Antibody Fv variants against the doublecortin domain of oxygen-regulated protein 1

The target is the doublecortin domain of human oxygen-regulated protein 1: RSLVVFRNGDPKTRRAVLLSRRVTQSFEAFLQHLTEVMQRPVVKLYATDGRRVPSLQAVILSSGAVVAAGREPFKPGNYD

The starting Fv, numbered sequentially along its heavy (H:) and light (L:) chains, is: VH: QVQLQESGPGLVKPSETLSLTCTVSGFSASKLIIHWVRQAPGKGLEWLGVIDIEGNTLYNTPFTSRLTISVDTSKNQFSLKLSSVTAADTAVYYCAREKNTVLDHWGQGTLVTVSS VL: EIVLTQSPDFQSVTPKEKVTITCRASQSVNKFLHWYQQKPDQSPKLLIKHASTLESGIPSRFSGSGSGTDFTLTINSLEAEDAATYYCQQSFSSPLTFGQGTKLEIK

A model of the two together, with the target as the first chain:
Amino acid sequence: RSLVVFRNGDPKTRRAVLLSRRVTQSFEAFLQHLTEVMQRPVVKLYATDGRRVPSLQAVILSSGAVVAAGREPFKPGNYD
Amino acid sequence: QVQLQESGPGLVKPSETLSLTCTVSGFSASKLIIHWVRQAPGKGLEWLGVIDIEGNTLYNTPFTSRLTISVDTSKNQFSLKLSSVTAADTAVYYCAREKNTVLDHWGQGTLVTVSS
Amino acid sequence: EIVLTQSPDFQSVTPKEKVTITCRASQSVNKFLHWYQQKPDQSPKLLIKHASTLESGIPSRFSGSGSGTDFTLTINSLEAEDAATYYCQQSFSSPLTFGQGTKLEIK
């Protein structure tokens, strides 16, 4: 199962991320994995409409896309 | 410009709770990302944790059971509480603002000594 | 946790000389490496952000370079006021970590 990950504020930067058991041990471990994939700090996730995605459960229930952010607020954009 | 000023008790007895405030002027605390960092006398800098503009906190692993960082927007203040202190918690404590992943403004620091 | 190792721990330097301080990260921090100056009894002061960007108000004799794991802070013509302890710090991943510091003294 894969997830599309956008960079907050840059809808053109996207990565496909495989949801393996190794990177989904905890939400903290997943955010660390996304930091490595995105090559910048990822400390929180948003849905493409700006709702906070606060847990692995919320990622699993998502539409298959999230926006990865540092501590800055969500930046609206065309995350398609 | 944002100004940060720490204040606290100076002296705390072992096993008690250390309580500090970081008072913000020139800006709204509700718009700040604040880190707490400490420095034992003669030693380096140790990151304690952060609170973001949504009130979410993250603590350095050794402190997760003892540390609480909070904000009171009505007083324009951040707070740090560290429970069950020992002599190892003697340090200068700083609050610092994060902007663009960088700690660009620091308070003056406040010394807390843990002693019987 | 990402360990930052500075070199040297201490250096005694003559005014007007070039000073180089290094910071090595145990794993890549990309460009999210920053340098601070701390004088005795003062709080740290930001000098260089994101490896190489000079903070506003900092003299141009300070510069930074590097990315990934190896970083350098350079003072091109040391002034007496530059006697201080210098720290690198990474913000790439939590927990945020600092190097152990480099103390510069003036001969």

All structures and binding outcomes here are computed predictions, with no measurements behind them.

The first trial, L:Asn30→Gln in CDR-L1, is rejected, as it is predicted to bind far worse than the starting design. Asparagine donates or accepts a hydrogen bond at target Gln39, whereas glutamine only rests against that residue. The extra methylene probably displaces the amide, and a new hydrogen bond between L:Ser93 and target Gln32 does not compensate. The starting design remains the template, the best design so far, from which the next variant is made.

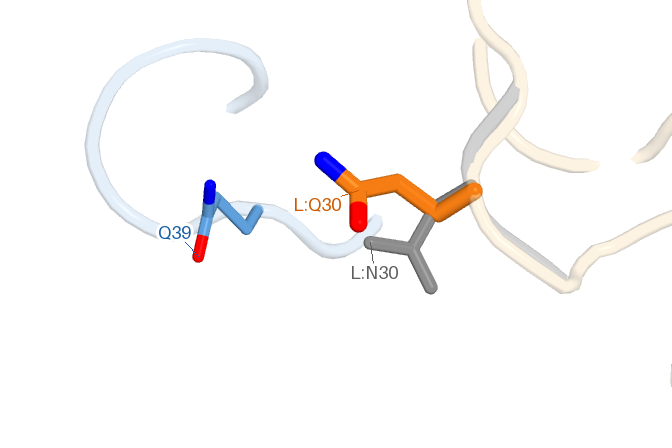
L:Asn30→Gln beside target Gln39, with the old side chain in gray, the new one in orange and the target in blue. Throughout, dashed lines are the polar contacts of just the one model drawn; the text goes by what most predictions agree on, which may be fewer bonds.

The H:Glu98→Asp variant in CDR-H3 is expected to bind far less strongly than the template. Glutamate lies against target Arg71 and forms a salt bridge with it, but with aspartate the complex cannot be modelled reliably. Since the charge is preserved, the shorter reach is the likely cause.

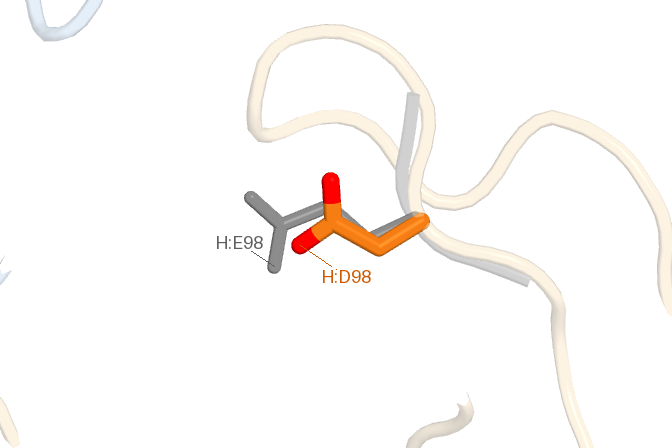
H:Glu98→Asp, with the old binder superimposed on the new pose.

The predicted affinity conferred by L:Leu96→Tyr in CDR-L3 falls far below that of the template. Leucine only grazes target Arg71, yet tyrosine leaves the binding mode uncertain. There may be too little room here for an aromatic ring.

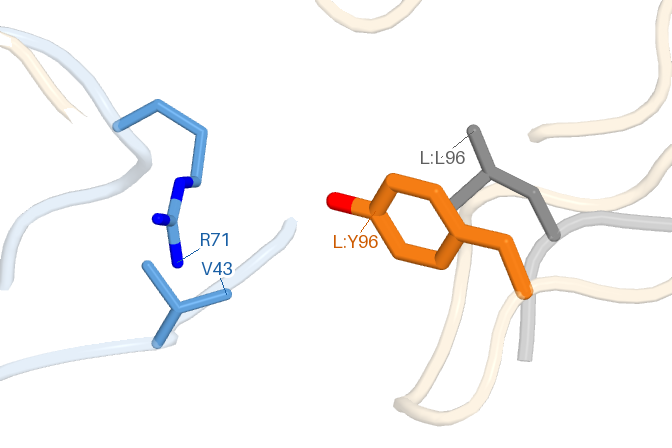
L:Leu96→Tyr with target Val43 and Arg71.

The L:Phe92→Trp variant in CDR-L3 is predicted to bind slightly better and becomes the template. Phenylalanine sits against target Thr35, in a helix, and the loop residues Gln39 and Arg40. Tryptophan keeps these contacts and extends to target Glu36, suggesting that its larger ring covers the patch more fully.

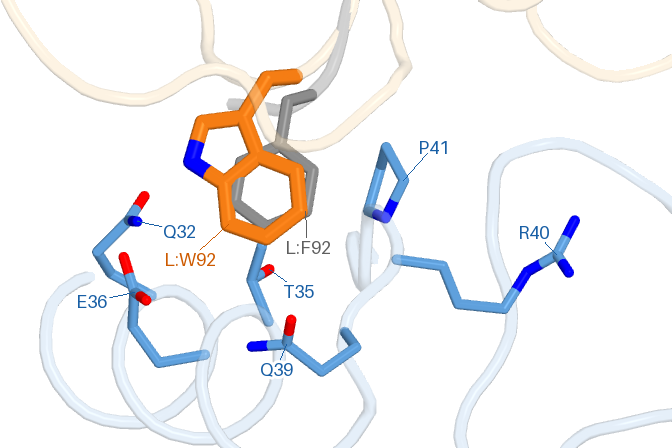
L:Phe92→Trp with target Thr35, Glu36, Gln39 and Arg40.

The L:Phe32→Val variant in CDR-L1 is expected to bind far less strongly than the new template. Phenylalanine lies against target Arg40 and Pro41, while valine yields no dependable model of the complex. An aromatic face suits both arginine and proline, and a small branched side chain probably cannot supply that surface.

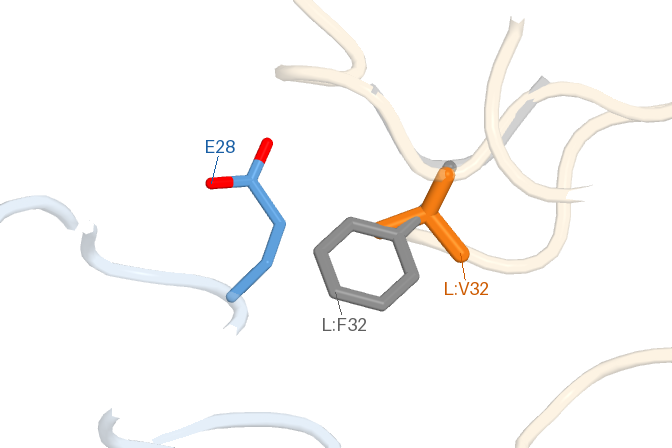
L:Phe32→Val with target Glu28, the old binder overlaid on the new pose.

The computed affinity conferred by H:Thr101→Tyr in CDR-H3 exceeds that of the template, and the substitution is carried forward. Threonine has no persistent contact with the target. Tyrosine hydrogen-bonds to the backbone of target Pro41 and nestles against Pro41 and Gly70, while L:Trp92 also comes to touch that proline. The gain plausibly reflects a side chain long enough to reach the target and make a polar interaction there.

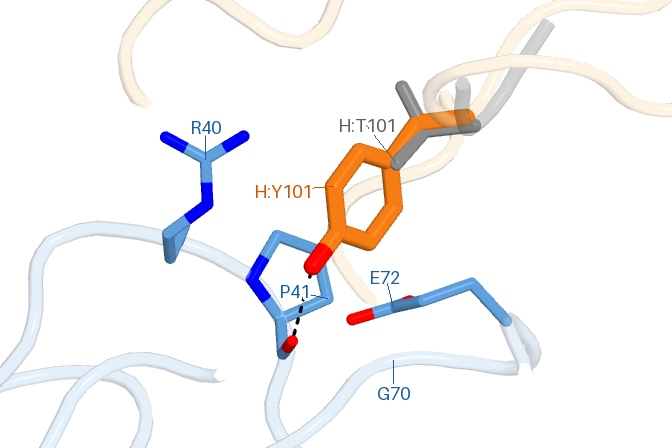
H:Thr101→Tyr with target Arg40, Pro41, Gly70 and Glu72.

The H:Asn100→Lys variant, next along CDR-H3, is predicted to bind worse and is dropped. Neither side chain engages the target consistently, so direct contacts do not explain the result. The effect may be indirect: L:Trp92 exchanges target Pro41 for Glu36, and L:Ser94 loses a hydrogen bond to target Arg71.

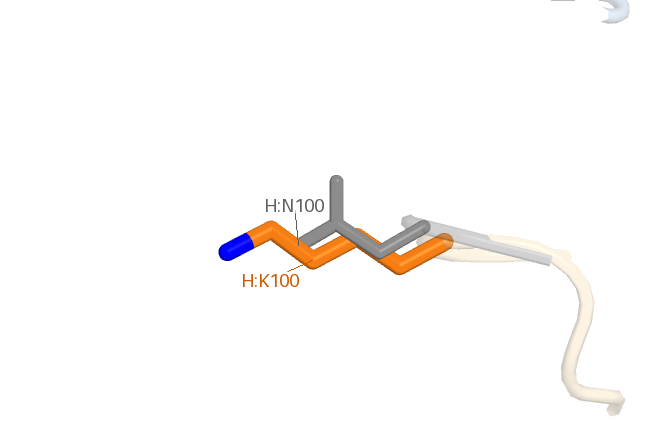
The site of H:Asn100→Lys in close-up.

The H:Ile53→Pro variant in CDR-H2 is expected to bind more strongly and becomes the template. Isoleucine rests on target Pro73, whereas proline only brushes target Arg71 and Pro73, so the contacts do not account for the improvement. One possibility is that proline, by restricting the backbone, holds the loop in a favorable shape.

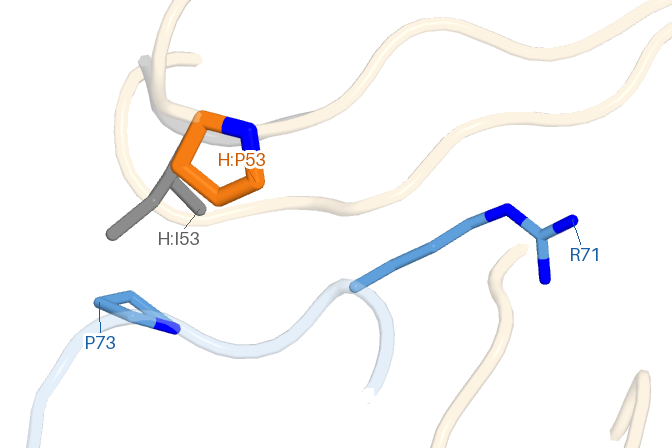
H:Ile53→Pro with target Arg71 and Pro73.

The predicted affinity conferred by L:Trp92→Gln trails that of the template. Tryptophan now covers target Thr35, Gln39, Arg40 and Pro41, but glutamine makes only marginal contact with Thr35 and Pro41. L:Asn30 also loses its hydrogen bond to target Gln39, although H:Tyr101 gains contact with target Arg40. A flexible amide seems a poor replacement for the broad ring.

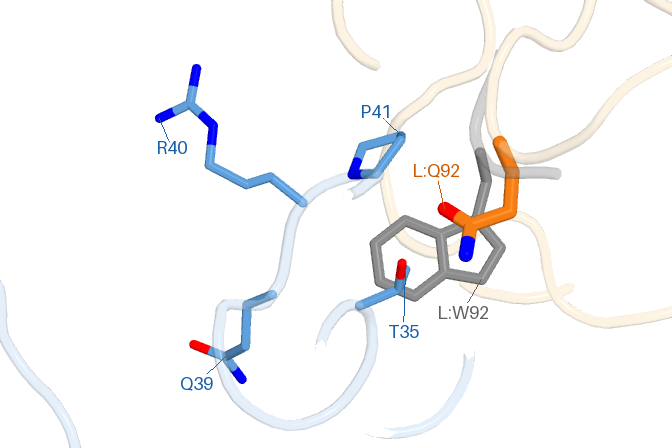
L:Trp92→Gln with target Thr35, Gln39, Arg40 and Pro41.

The H:Glu54→Asp variant in CDR-H2 brings no clear gain or loss in predicted binding, and the template is unchanged. Both acids form salt bridges with target Lys44 and Arg52 and a hydrogen bond with target Tyr46, though aspartate gives up the close packing against that tyrosine. Elsewhere, H:Asp52 engages target Lys44 and Arg71, and H:Tyr101 hydrogen-bonds to the backbone of target Gly70, while H:Glu98 and L:Ser94 lose their polar links to Arg71. The shorter acid is probably tolerated because it still reaches its partners.

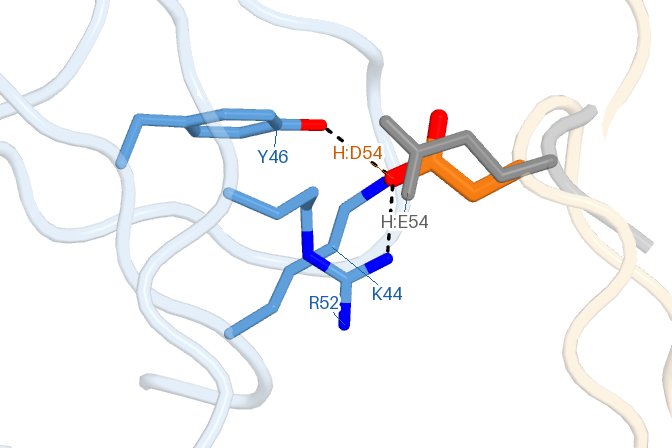
H:Glu54→Asp with target Lys44, Tyr46 and Arg52.

The H:Tyr101→Val variant is expected to bind less strongly. Valine still touches target Pro41 but loses the hydrogen bond to its backbone and the contact with target Gly70. Nonpolar contact with the proline alone appears insufficient to match tyrosine.

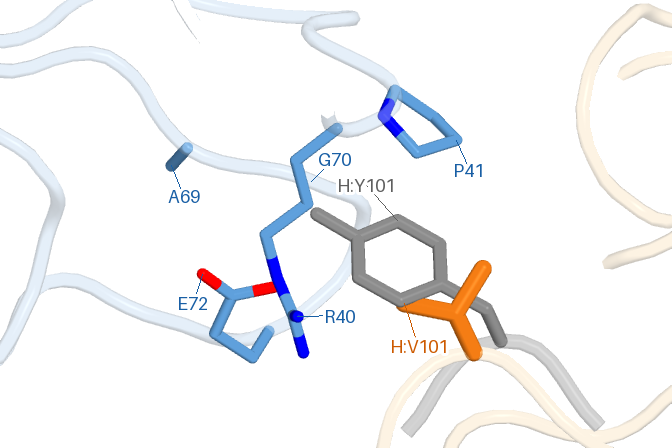
H:Tyr101→Val with target Arg40, Pro41, Ala69, Gly70 and Glu72.

The computed affinity conferred by the reversion L:Trp92→Phe falls short of the template's. Phenylalanine retains target Thr35, Gln39 and Arg40 but misses Pro41, and H:Tyr101 loses its hydrogen bond to that proline's backbone. This agrees with the earlier comparison of the two rings and suggests that L:Trp92 and H:Tyr101 support each other around target Pro41.

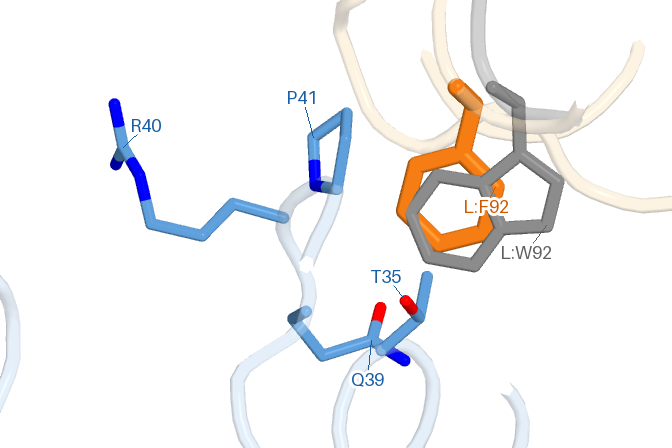
L:Trp92→Phe with target Thr35, Gln39, Arg40 and Pro41.

The L:Ser91→Gly variant in CDR-L3 leaves predicted binding about the same and is not retained. Either residue makes only glancing contact with target Pro41. H:Glu54 gains packing against target Arg52 and H:Tyr101 against target Arg40, which may offset the loss of the H:Glu98 salt bridge and the L:Ser94 hydrogen bond to target Arg71.

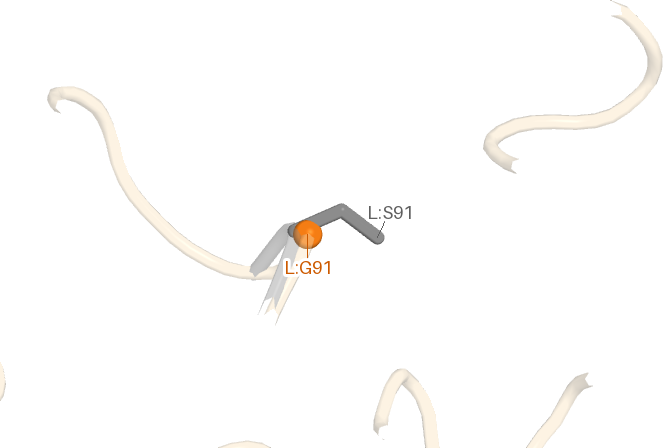
The site of L:Ser91→Gly in close-up.

The H:Asp52→Gly variant in CDR-H2 is expected to bind less strongly than the template. Aspartate lies at the edge of contact with target Lys44 and Arg71. Glycine makes no lasting contact, and L:Ser94 loses its hydrogen bond to that arginine. Removing a negative charge near these basic residues may weaken attraction, or glycine may loosen the loop.

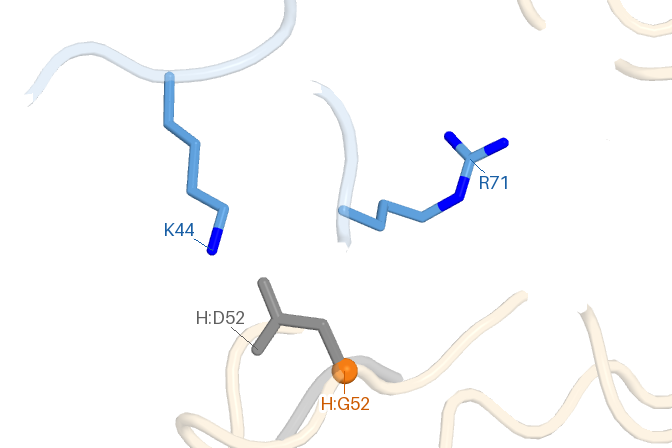
H:Asp52→Gly with target Lys44 and Arg71.

The predicted affinity conferred by H:Leu58→Trp in CDR-H2 roughly equals that of the template, so leucine stays. Leucine scarcely reaches target Arg71, whereas tryptophan lies against target Val43, Lys44 and Arg71. H:Asp52 gains a salt bridge to target Lys44 and contact with Arg71, and H:Asn56 hydrogen-bonds to target Arg52, while L:Ser94 loses its bond to Arg71. The richer set of contacts does not explain the unchanged outcome.

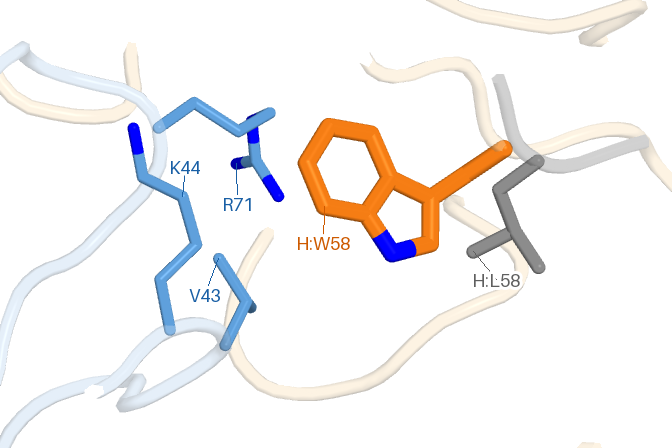
H:Leu58→Trp with target Val43, Lys44 and Arg71.

The H:Tyr101→Glu variant is predicted to bind about as well as the template, which keeps its tyrosine. Glutamate still touches target Pro41, but trades the backbone hydrogen bond and the Gly70 contact for a salt bridge with target Arg40. H:Asp52 also gains a salt bridge to target Lys44. Taken with threonine and valine, this suggests that the position rewards reach and a polar interaction, with or without a ring.

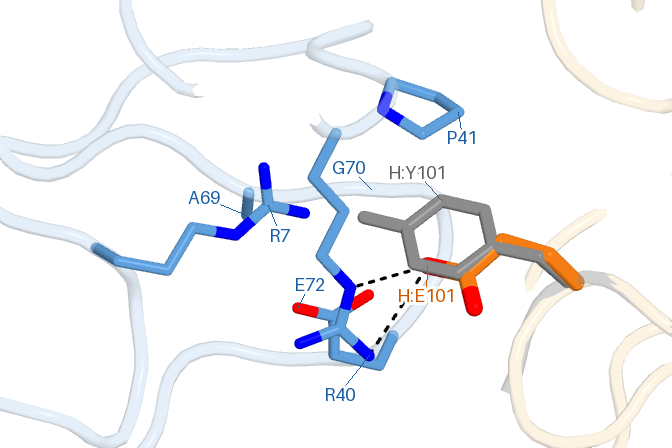
H:Tyr101→Glu with target residues including Arg40, Pro41 and Gly70.

The L:Trp92→Tyr variant is expected to bind less strongly. Tyrosine contacts target Thr35, Arg40 and Pro41 but misses Gln39, and added packing between H:Glu54 and target Arg52 does not make up the difference. Like phenylalanine, it seems too small to span the patch that tryptophan covers.

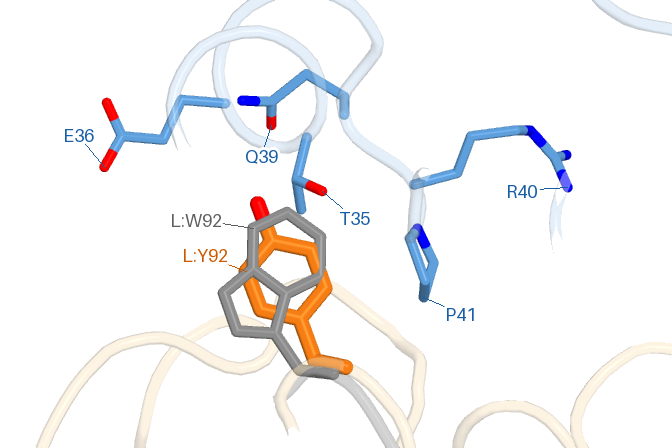
L:Trp92→Tyr with target Thr35, Glu36, Gln39, Arg40 and Pro41.

The computed affinity conferred by H:Ile33→Gln in CDR-H1 lies far below that of the template. Isoleucine presses against target Arg71, and with glutamine no trustworthy arrangement of the complex emerges. The arginine probably depends on a firm nonpolar surface here, which a flexible polar side chain does not provide.

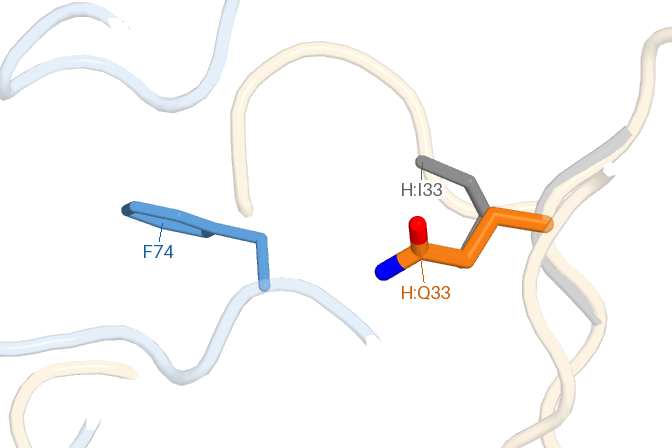
H:Ile33→Gln with target Phe74, the old binder superimposed on the new pose.

The best design of the series carries L:Phe92→Trp + H:Thr101→Tyr + H:Ile53→Pro. It is predicted to bind far better than the starting design, and its interface is modelled with confidence.

Its sequence is: VH: QVQLQESGPGLVKPSETLSLTCTVSGFSASKLIIHWVRQAPGKGLEWLGVIDPEGNTLYNTPFTSRLTISVDTSKNQFSLKLSSVTAADTAVYYCAREKNYVLDHWGQGTLVTVSS VL: EIVLTQSPDFQSVTPKEKVTITCRASQSVNKFLHWYQQKPDQSPKLLIKHASTLESGIPSRFSGSGSGTDFTLTINSLEAEDAATYYCQQSWSSPLTFGQGTKLEIK

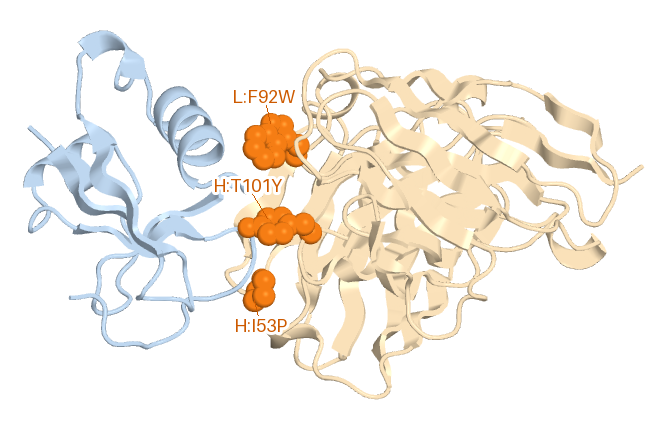
The whole final complex, with the target in pale blue, the binder in pale orange and the side chains that differ from the start as orange spheres.

The predictions favor a binder that holds the target around both Arg71 and the loop from Gln39 to Pro41. At target Arg71, they favor the nonpolar H:Ile33 and the long acid H:Glu98, accompanied by packing from H:Val50 and a hydrogen bond from L:Ser94, neither of which is varied here. At the Gln39 loop, they favor the short amide of L:Asn30, the aromatic face of L:Phe32 and the broad ring of L:Trp92. Position H:101 does best with a side chain that reaches a polar partner, either tyrosine or glutamate. In CDR-H2, either acid at H:54 suits target Lys44, Tyr46 and Arg52, with aspartate preferred at H:52 and proline at H:53.

The predictions weigh most heavily against shortening H:Glu98, lengthening L:Asn30, shrinking L:Phe32, or placing glutamine at H:33 or tyrosine at L:96. They also disfavor smaller residues at L:92, short side chains at H:101, glycine at H:52 and lysine at H:100. Extra contact alone, as with tryptophan at H:58, does not ensure better predicted binding.